# Substitutions in a minibinder against a Micrococcaceae phosphatase

How can a small helical protein grip a surface where aromatic rings, exposed backbone and charges of both signs lie side by side? Covering the rings sheds water, but any polar group buried along with them needs a new partner.

That was the problem posed by this dual specificity protein phosphatase family protein from Micrococcaceae. All structures and binding effects below were computed, not measured.

Target: MWGRTDALIQHPHDDGVWLGGVGSVARVAELGIDAVVSLCRLGIDDVPAVGAADHATFWVVDSHDAGLNAHPDFVLREAAAAVERYRAKGKTVLLHCVRAESRTPTVAALYGARVVDVSPLEALEDVRRMLPGARPNPQFMRVLGGDSAPAVES

Starting 93-residue binder: DEEFDEVFREALRELRKHGDLFSEEMKEIMLKMLDAIKKGELTKEEANTLFNKFMALFDKLTGGGDYDDLDEIGKIIISIFNLVLALAYRMVR

Backbone model:
Amino acid sequence: MWGRTDALIQHPHDDGVWLGGVGSVARVAELGIDAVVSLCRLGIDDVPAVGAADHATFWVVDSHDAGLNAHPDFVLREAAAAVERYRAKGKTVLLHCVRAESRTPTVAALYGARVVDVSPLEALEDVRRMLPGARPNPQFMRVLGGDSAPAVES
Amino acid sequence: DEEFDEVFREALRELRKHGDLFSEEMKEIMLKMLDAIKKGELTKEEANTLFNKFMALFDKLTGGGDYDDLDEIGKIIISIFNLVLALAYRMVR
Repeated sequence: MWGRTDALIQHPHDDGVWLGGVGSVARVAELGIDAVVSLCRLGIDDVPAVGAADHATFWVVDSHDAGLNAHPDFVLREAAAAVERYRAKGKTVLLHCVRAESRTPTVAALYGARVVDVSPLEALEDVRRMLPGARPNPQFMRVLGGDSAPAVES
Repeated sequence: DEEFDEVFREALRELRKHGDLFSEEMKEIMLKMLDAIKKGELTKEEANTLFNKFMALFDKLTGGGDYDDLDEIGKIIISIFNLVLALAYRMVR
């Protein structure tokens, strides 16, 4: 049985970004990680070894129920933007959720799409090669596909 | 921009709709963040301070539970807070 909570790999498009489960938070100091973007609640004992300015939290509920995540594309894009901002400052980043199965792969794909100028779905394929359990929920897959509603002319 | 304003209004609506789920202190922090966002006056230092205070109160309210064990009330609270937090991060970037 694989421990998904202890998943930890480097992003396929940027080795300054680590992708992981919540168990990876314990390895922040060991790996010289400078900033943490958390996509889930941290337990009392999961204190990342970074200062408060270097810890951004976007606590996304891992559910396909649209009523539990208002504006999921906004929140997920802002999480990817937080990774970008830390990287632009030369900081090594850990991006994590609980099991690195849904939330982390989604934000990793949004980030990767910007870095290598490909579609988010194409970036997700590269992420899946590094995280074989990566399986964003249907709501997040719609965000990665670029639309939860029909396109409307401006 | 228009999406930012829509998310701002949604955060206010959700906070008012579910206000009884928040402690008075948590609600006060959320409103202070939203007011600073509306006025364009939120700094990185203030956002971090308010975030840390909110999270400490949230942990006290929920008993400091583990990763995915939030009940439905906790999920509602954090979903609303995440809208405010995303607005804050976008503003202070």

Each mutant was made from, and compared with, the reference, meaning the best design up to that point.

## 1. I76K

The binder substitution I76K had a neutral predicted effect. Ile76, in helix 4, had no persistent target contact, whereas lysine hydrogen-bonded to the backbone of target Gly67. An exposed bond may gain little over bonding to water, and the starting design remained the reference.

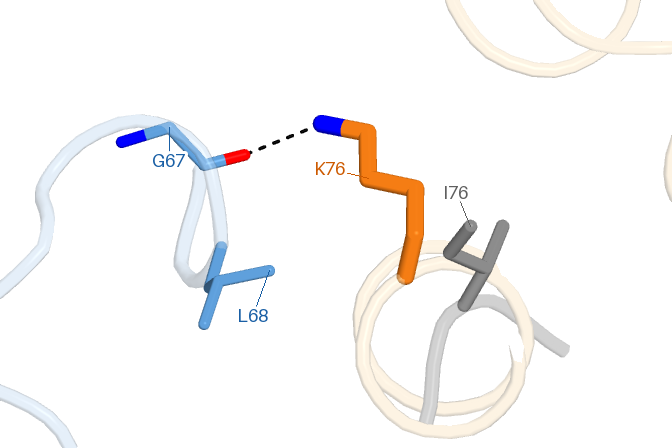
I76K near target Gly67 and Leu68, with the old side chain gray, the new one orange and target residues blue. Dashes in these pictures mark polar contacts in a single prediction; the description keeps to bonds found in a majority of the models.

## 2. E3D

E3D, in helix 1, made no appreciable difference in silico and was not kept. Binder Glu3 had touched target Phe74 and formed a salt bridge with Arg77, but sat near the like-charged Asp73. The shorter aspartate only grazed Phe74, so the lost attraction and relieved repulsion may have cancelled.

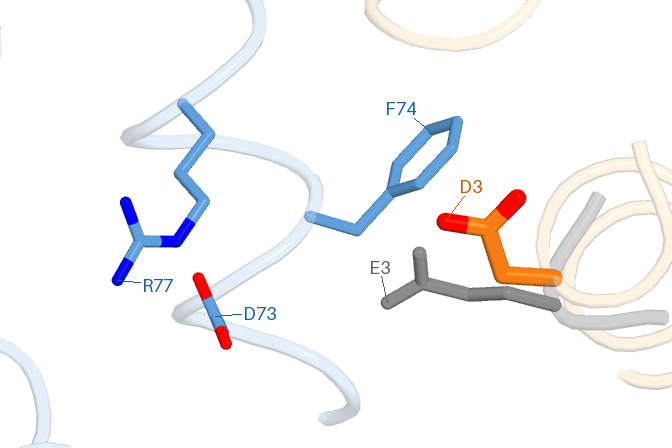
E3D with target Asp73, Phe74 and Arg77.

## 3. R93Q

R93Q was favored by the calculation and entered the reference. The binder's terminal Arg93 had rested against target Arg85. Glutamine kept that contact and added a hydrogen bond, suggesting that a neutral amide suited this positive neighbor better than another cation.

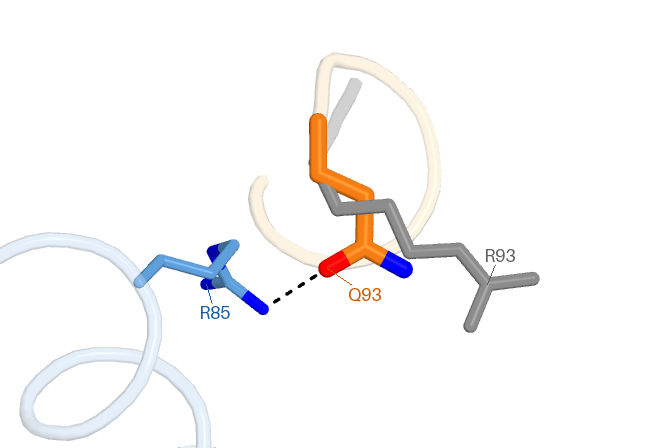
R93Q beside target Arg85.

## 4. M55D

The predicted effect of M55D was positive, and it was carried forward. In helix 3, binder Met55 had leaned on target Trp59. Aspartate still touched the ring and also formed a salt bridge with target Arg41, a plausible source of the gain. Binder Phe54 and Phe81 came into contact with Trp59 too.

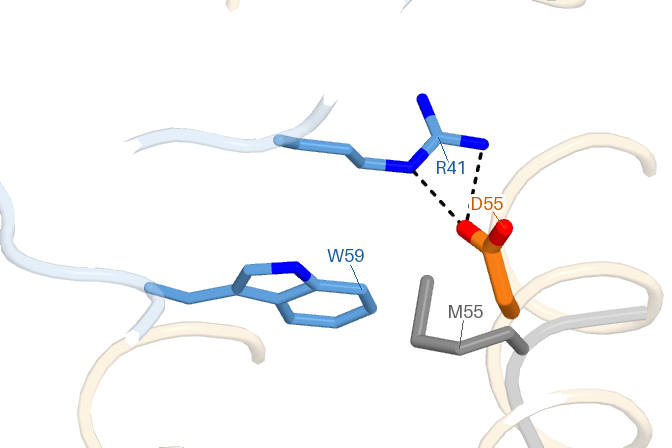
M55D with target Arg41 and Trp59.

## 5. E3L and L83H

Together, E3L and L83H underperformed in silico and were dropped. Binder Leu3 kept the contact with target Phe74 without the charge near Asp73. In helix 4, His83 met target His71, where leucine had touched Ala70. Partly burying a polar ring may have been costly, but neither substitution was tested alone.

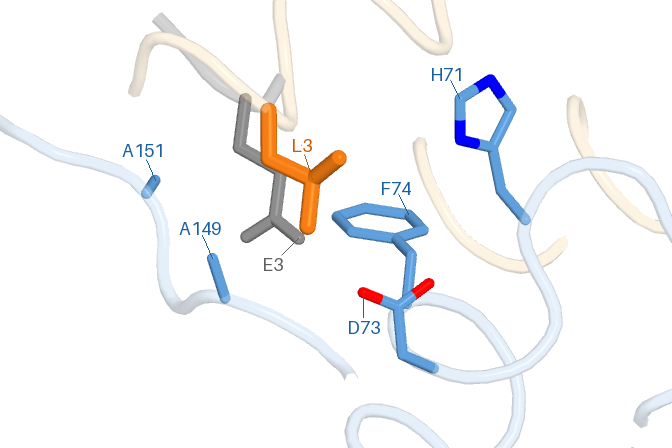
E3L with target His71, Asp73, Phe74, Ala149 and Ala151.

## 6. Y67P

The calculation was indifferent to Y67P, so the reference stood. Tyr67, in a binder loop, had contacted target Val22, Asp46 and Val98, hydrogen-bonding to Asp46. Proline touched Cys40, Arg41 and Val98 instead, and binder Gly65 lost its backbone bond to Arg41. The new contacts may have offset the old.

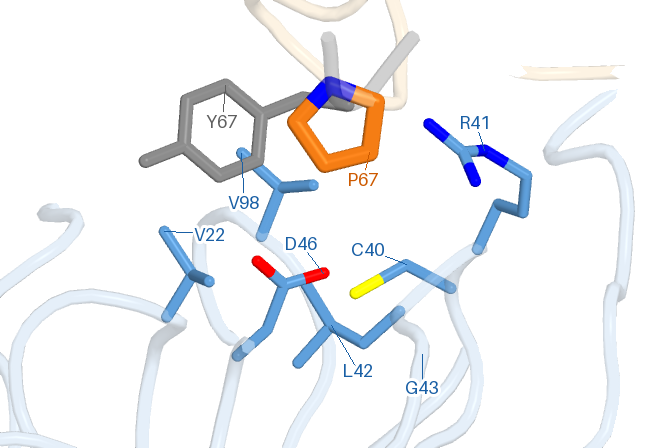
Y67P among target Val22, Cys40, Arg41, Asp46 and Val98.

## 7. I78M

I78M was computed to be favorable and was retained. Binder Ile78, in helix 4, had touched target Trp59 and Val61, while methionine touched only Trp59. The contacts do not explain the gain, although a flexible, sulfur-containing chain may fit an indole ring better.

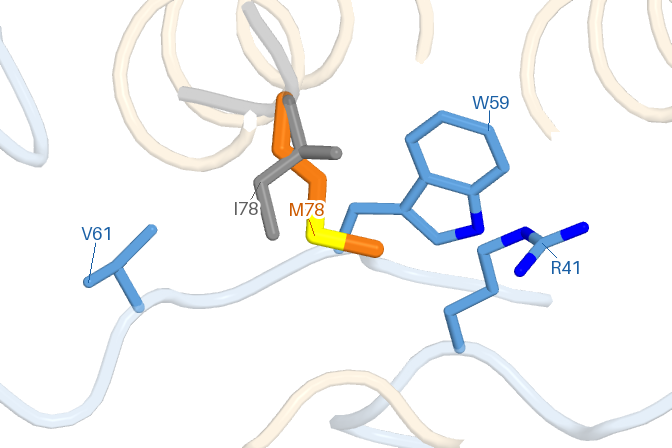
I78M with target Arg41, Trp59 and Val61.

## 8. N48Y

With N48Y, predicted binding stayed about level, and the substitution was left behind. Binder Asn48, in helix 3, had just brushed target Ala52. Tyrosine lay against both Ala52 and Ile44, but covering more of this patch apparently added little.

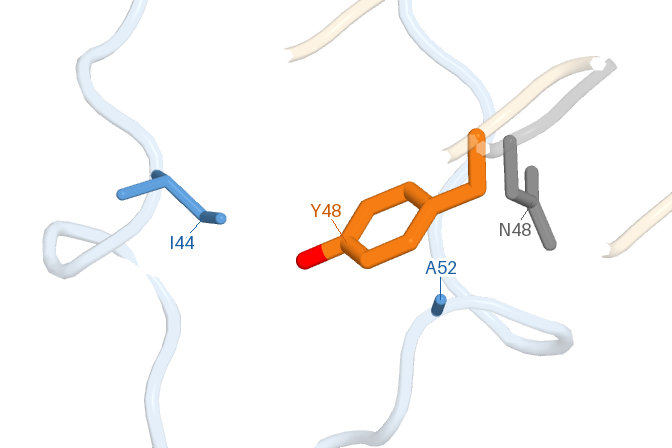
N48Y near target Ile44 and Ala52.

## 9. N82S

N82S outperformed the reference in silico and replaced it. Binder Asn82, in helix 4, had contacted target Phe58 and Trp59 and hydrogen-bonded to the Trp59 backbone. Serine kept that bond and the Trp59 contact with less bulk, perhaps easing the fit. Other contacts shifted as well: binder Asp66 reached target Cys40, Arg41 and Val98, while binder Asp68 lost its salt bridge with Arg103.

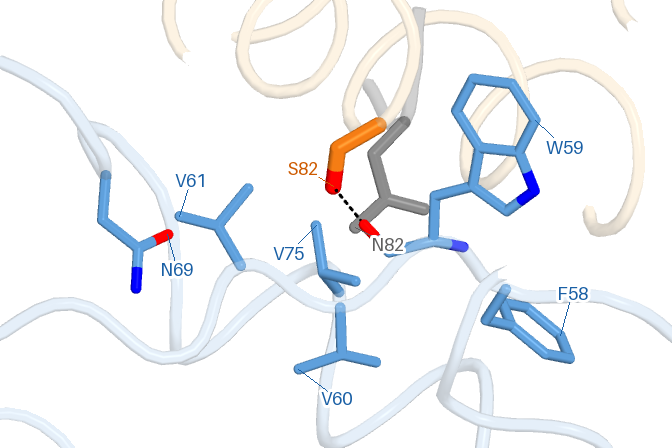
N82S with target Phe58, Trp59, Val61 and Val75.

## 10. Y67N

Y67N was neither favored nor disfavored by the calculation, and tyrosine stayed. In this reference, binder Tyr67 lay against target Val61, Asp62 and Ser63, whereas asparagine touched Cys40. Binder Asp68 regained Arg103 as Asp66 lost its contacts. As with proline, the loop seemed able to trade partners at little cost.

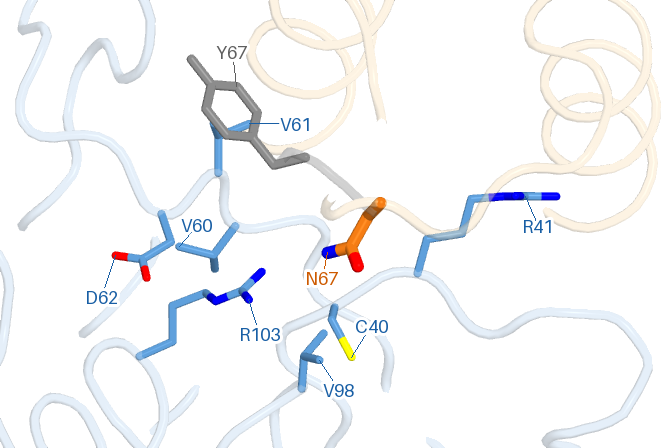
Y67N with target Cys40, Val61, Asp62, Val98 and Arg103.

## 11. S79V

The computed effect of S79V was negligible, and it was not adopted. Binder Ser79, in helix 4, had hydrogen-bonded to the backbone of target Leu68. Valine exchanged that bond for contact with Val61, Leu68 and Asn69, apparently an even trade.

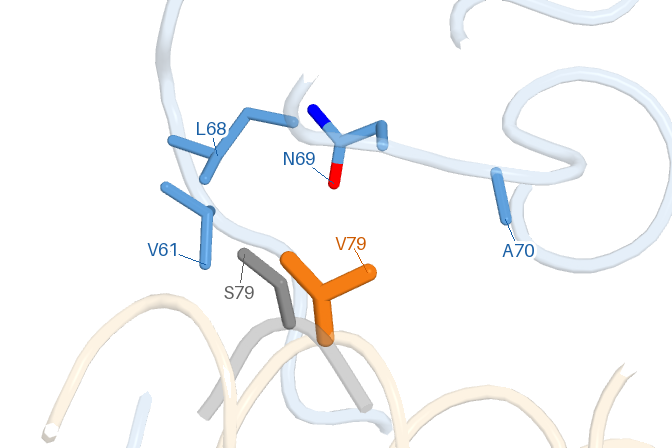
S79V with target Val61, Leu68 and Asn69.

## 12. E72Q and L83V

Pairing E72Q with L83V in helix 4 proved neutral in silico, and neither was kept. Binder Glu72 had no lasting contact, and glutamine merely skimmed target Asp65 and Leu68. Binder Leu83 had touched target His71, while valine barely reached Val75. The His71 contact seemed dispensable, unless the substitutions compensated for each other.

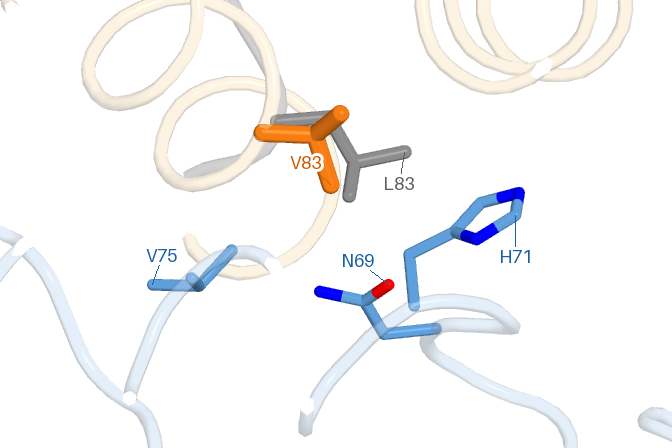
L83V with target Asn69, His71 and Val75.

## 13. L85R and R90I

L85R with R90I was strongly disfavored by the calculation and was discarded. In helix 4, binder Leu85 had rested on target Trp59, whereas arginine hydrogen-bonded to Thr57. Binder Ile90 still touched target Phe74 and Glu78 but lacked the salt bridge that Arg90 had made with Glu78. Binder Phe51 and Phe54 also lost Trp59. The broken ion pair, the reduced tryptophan coverage or both could have been responsible.

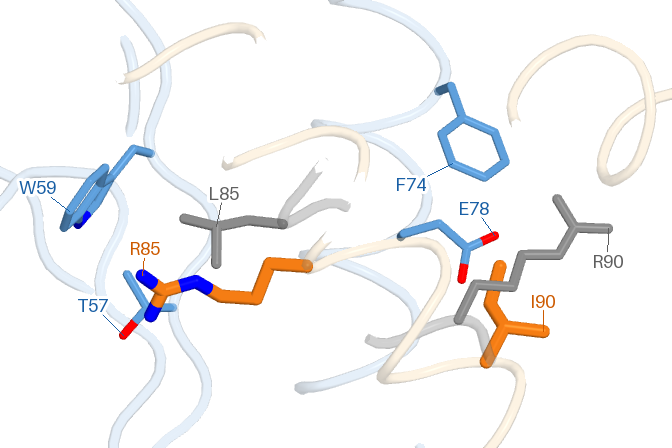
L85R and R90I with target Thr57, Trp59, Phe74 and Glu78.

## 14. E2L

Predicted binding was essentially unchanged by E2L, which was not retained. Neither glutamate nor leucine at this helix 1 position held a consistent target contact, which probably explains the tolerance.

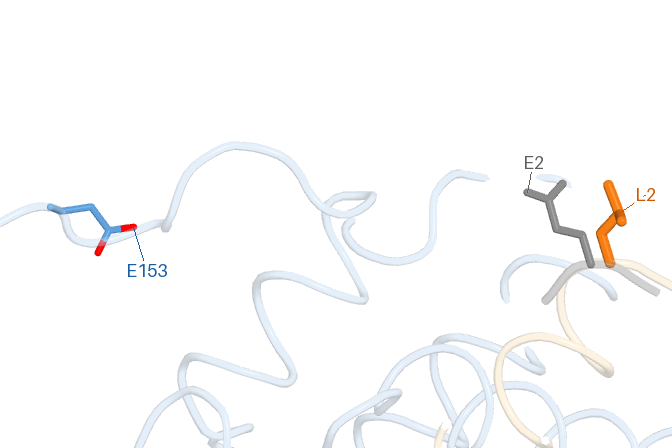
E2L with target Glu153.

## 15. L85Q and Y89I

The combination of L85Q and Y89I had a positive predicted effect and became the reference. Binder Gln85 preserved leucine's contact with target Trp59, added Phe58, and hydrogen-bonded to the backbone of Thr57 and Trp59. An amide, being both donor and acceptor, suits exposed backbone. Further along helix 4, Ile89 touched target Ala56 and Phe58, as tyrosine had. The new bonds offer a plausible explanation, but the two contributions were not separated.

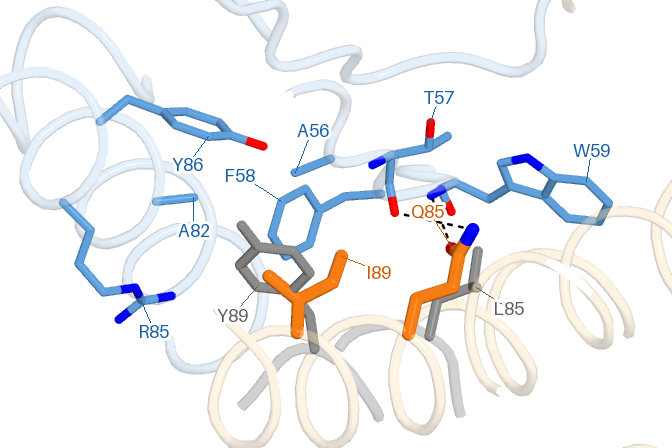
L85Q and Y89I with target Ala56, Thr57, Phe58 and Trp59.

## What this target wants from a binder

The last mutant was the best overall, carrying M55D, I78M, N82S, L85Q, Y89I and R93Q. It far outperformed the starting design in silico, with a confidently predicted interface.

Final binder: DEEFDEVFREALRELRKHGDLFSEEMKEIMLKMLDAIKKGELTKEEANTLFNKFDALFDKLTGGGDYDDLDEIGKIIMSIFSLVQALAIRMVQ

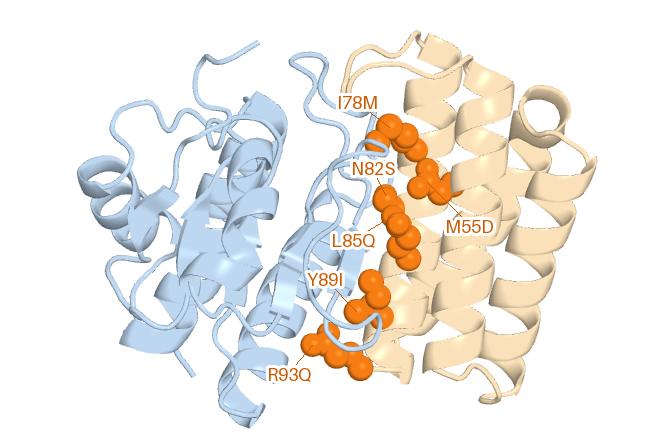
The final complex, with the target pale blue, the binder pale orange and side chains that differ from the start as orange spheres.

The predictions favor surrounding target Trp59 with nonpolar side chains, here binder Phe54, Phe58, Met78 and Phe81. Beside them, they favor a small residue at 82, although serine's backbone bond was absent from the final model. They also favor Gln85 against the backbone of target Thr57 and Trp59, in combination with Ile89 against Ala56 and Phe58. Binder Val7, Ala86 and Leu87 covered target Phe74, but were never varied.

Around this core, the predictions favor complementary polar groups: an acid at binder position 55 joining Asp59 at target Arg41, and a neutral amide at 93 facing target Arg85. Binder Arg90 appears worth preserving opposite target Glu78, though it was only changed as part of a pair.

The calculation argues against a positive charge at 93, against E3L with L83H, and especially against L85R with R90I. Extra contacts at 48, 76 and 79 brought no predicted gain, and position 67 tolerated very different side chains.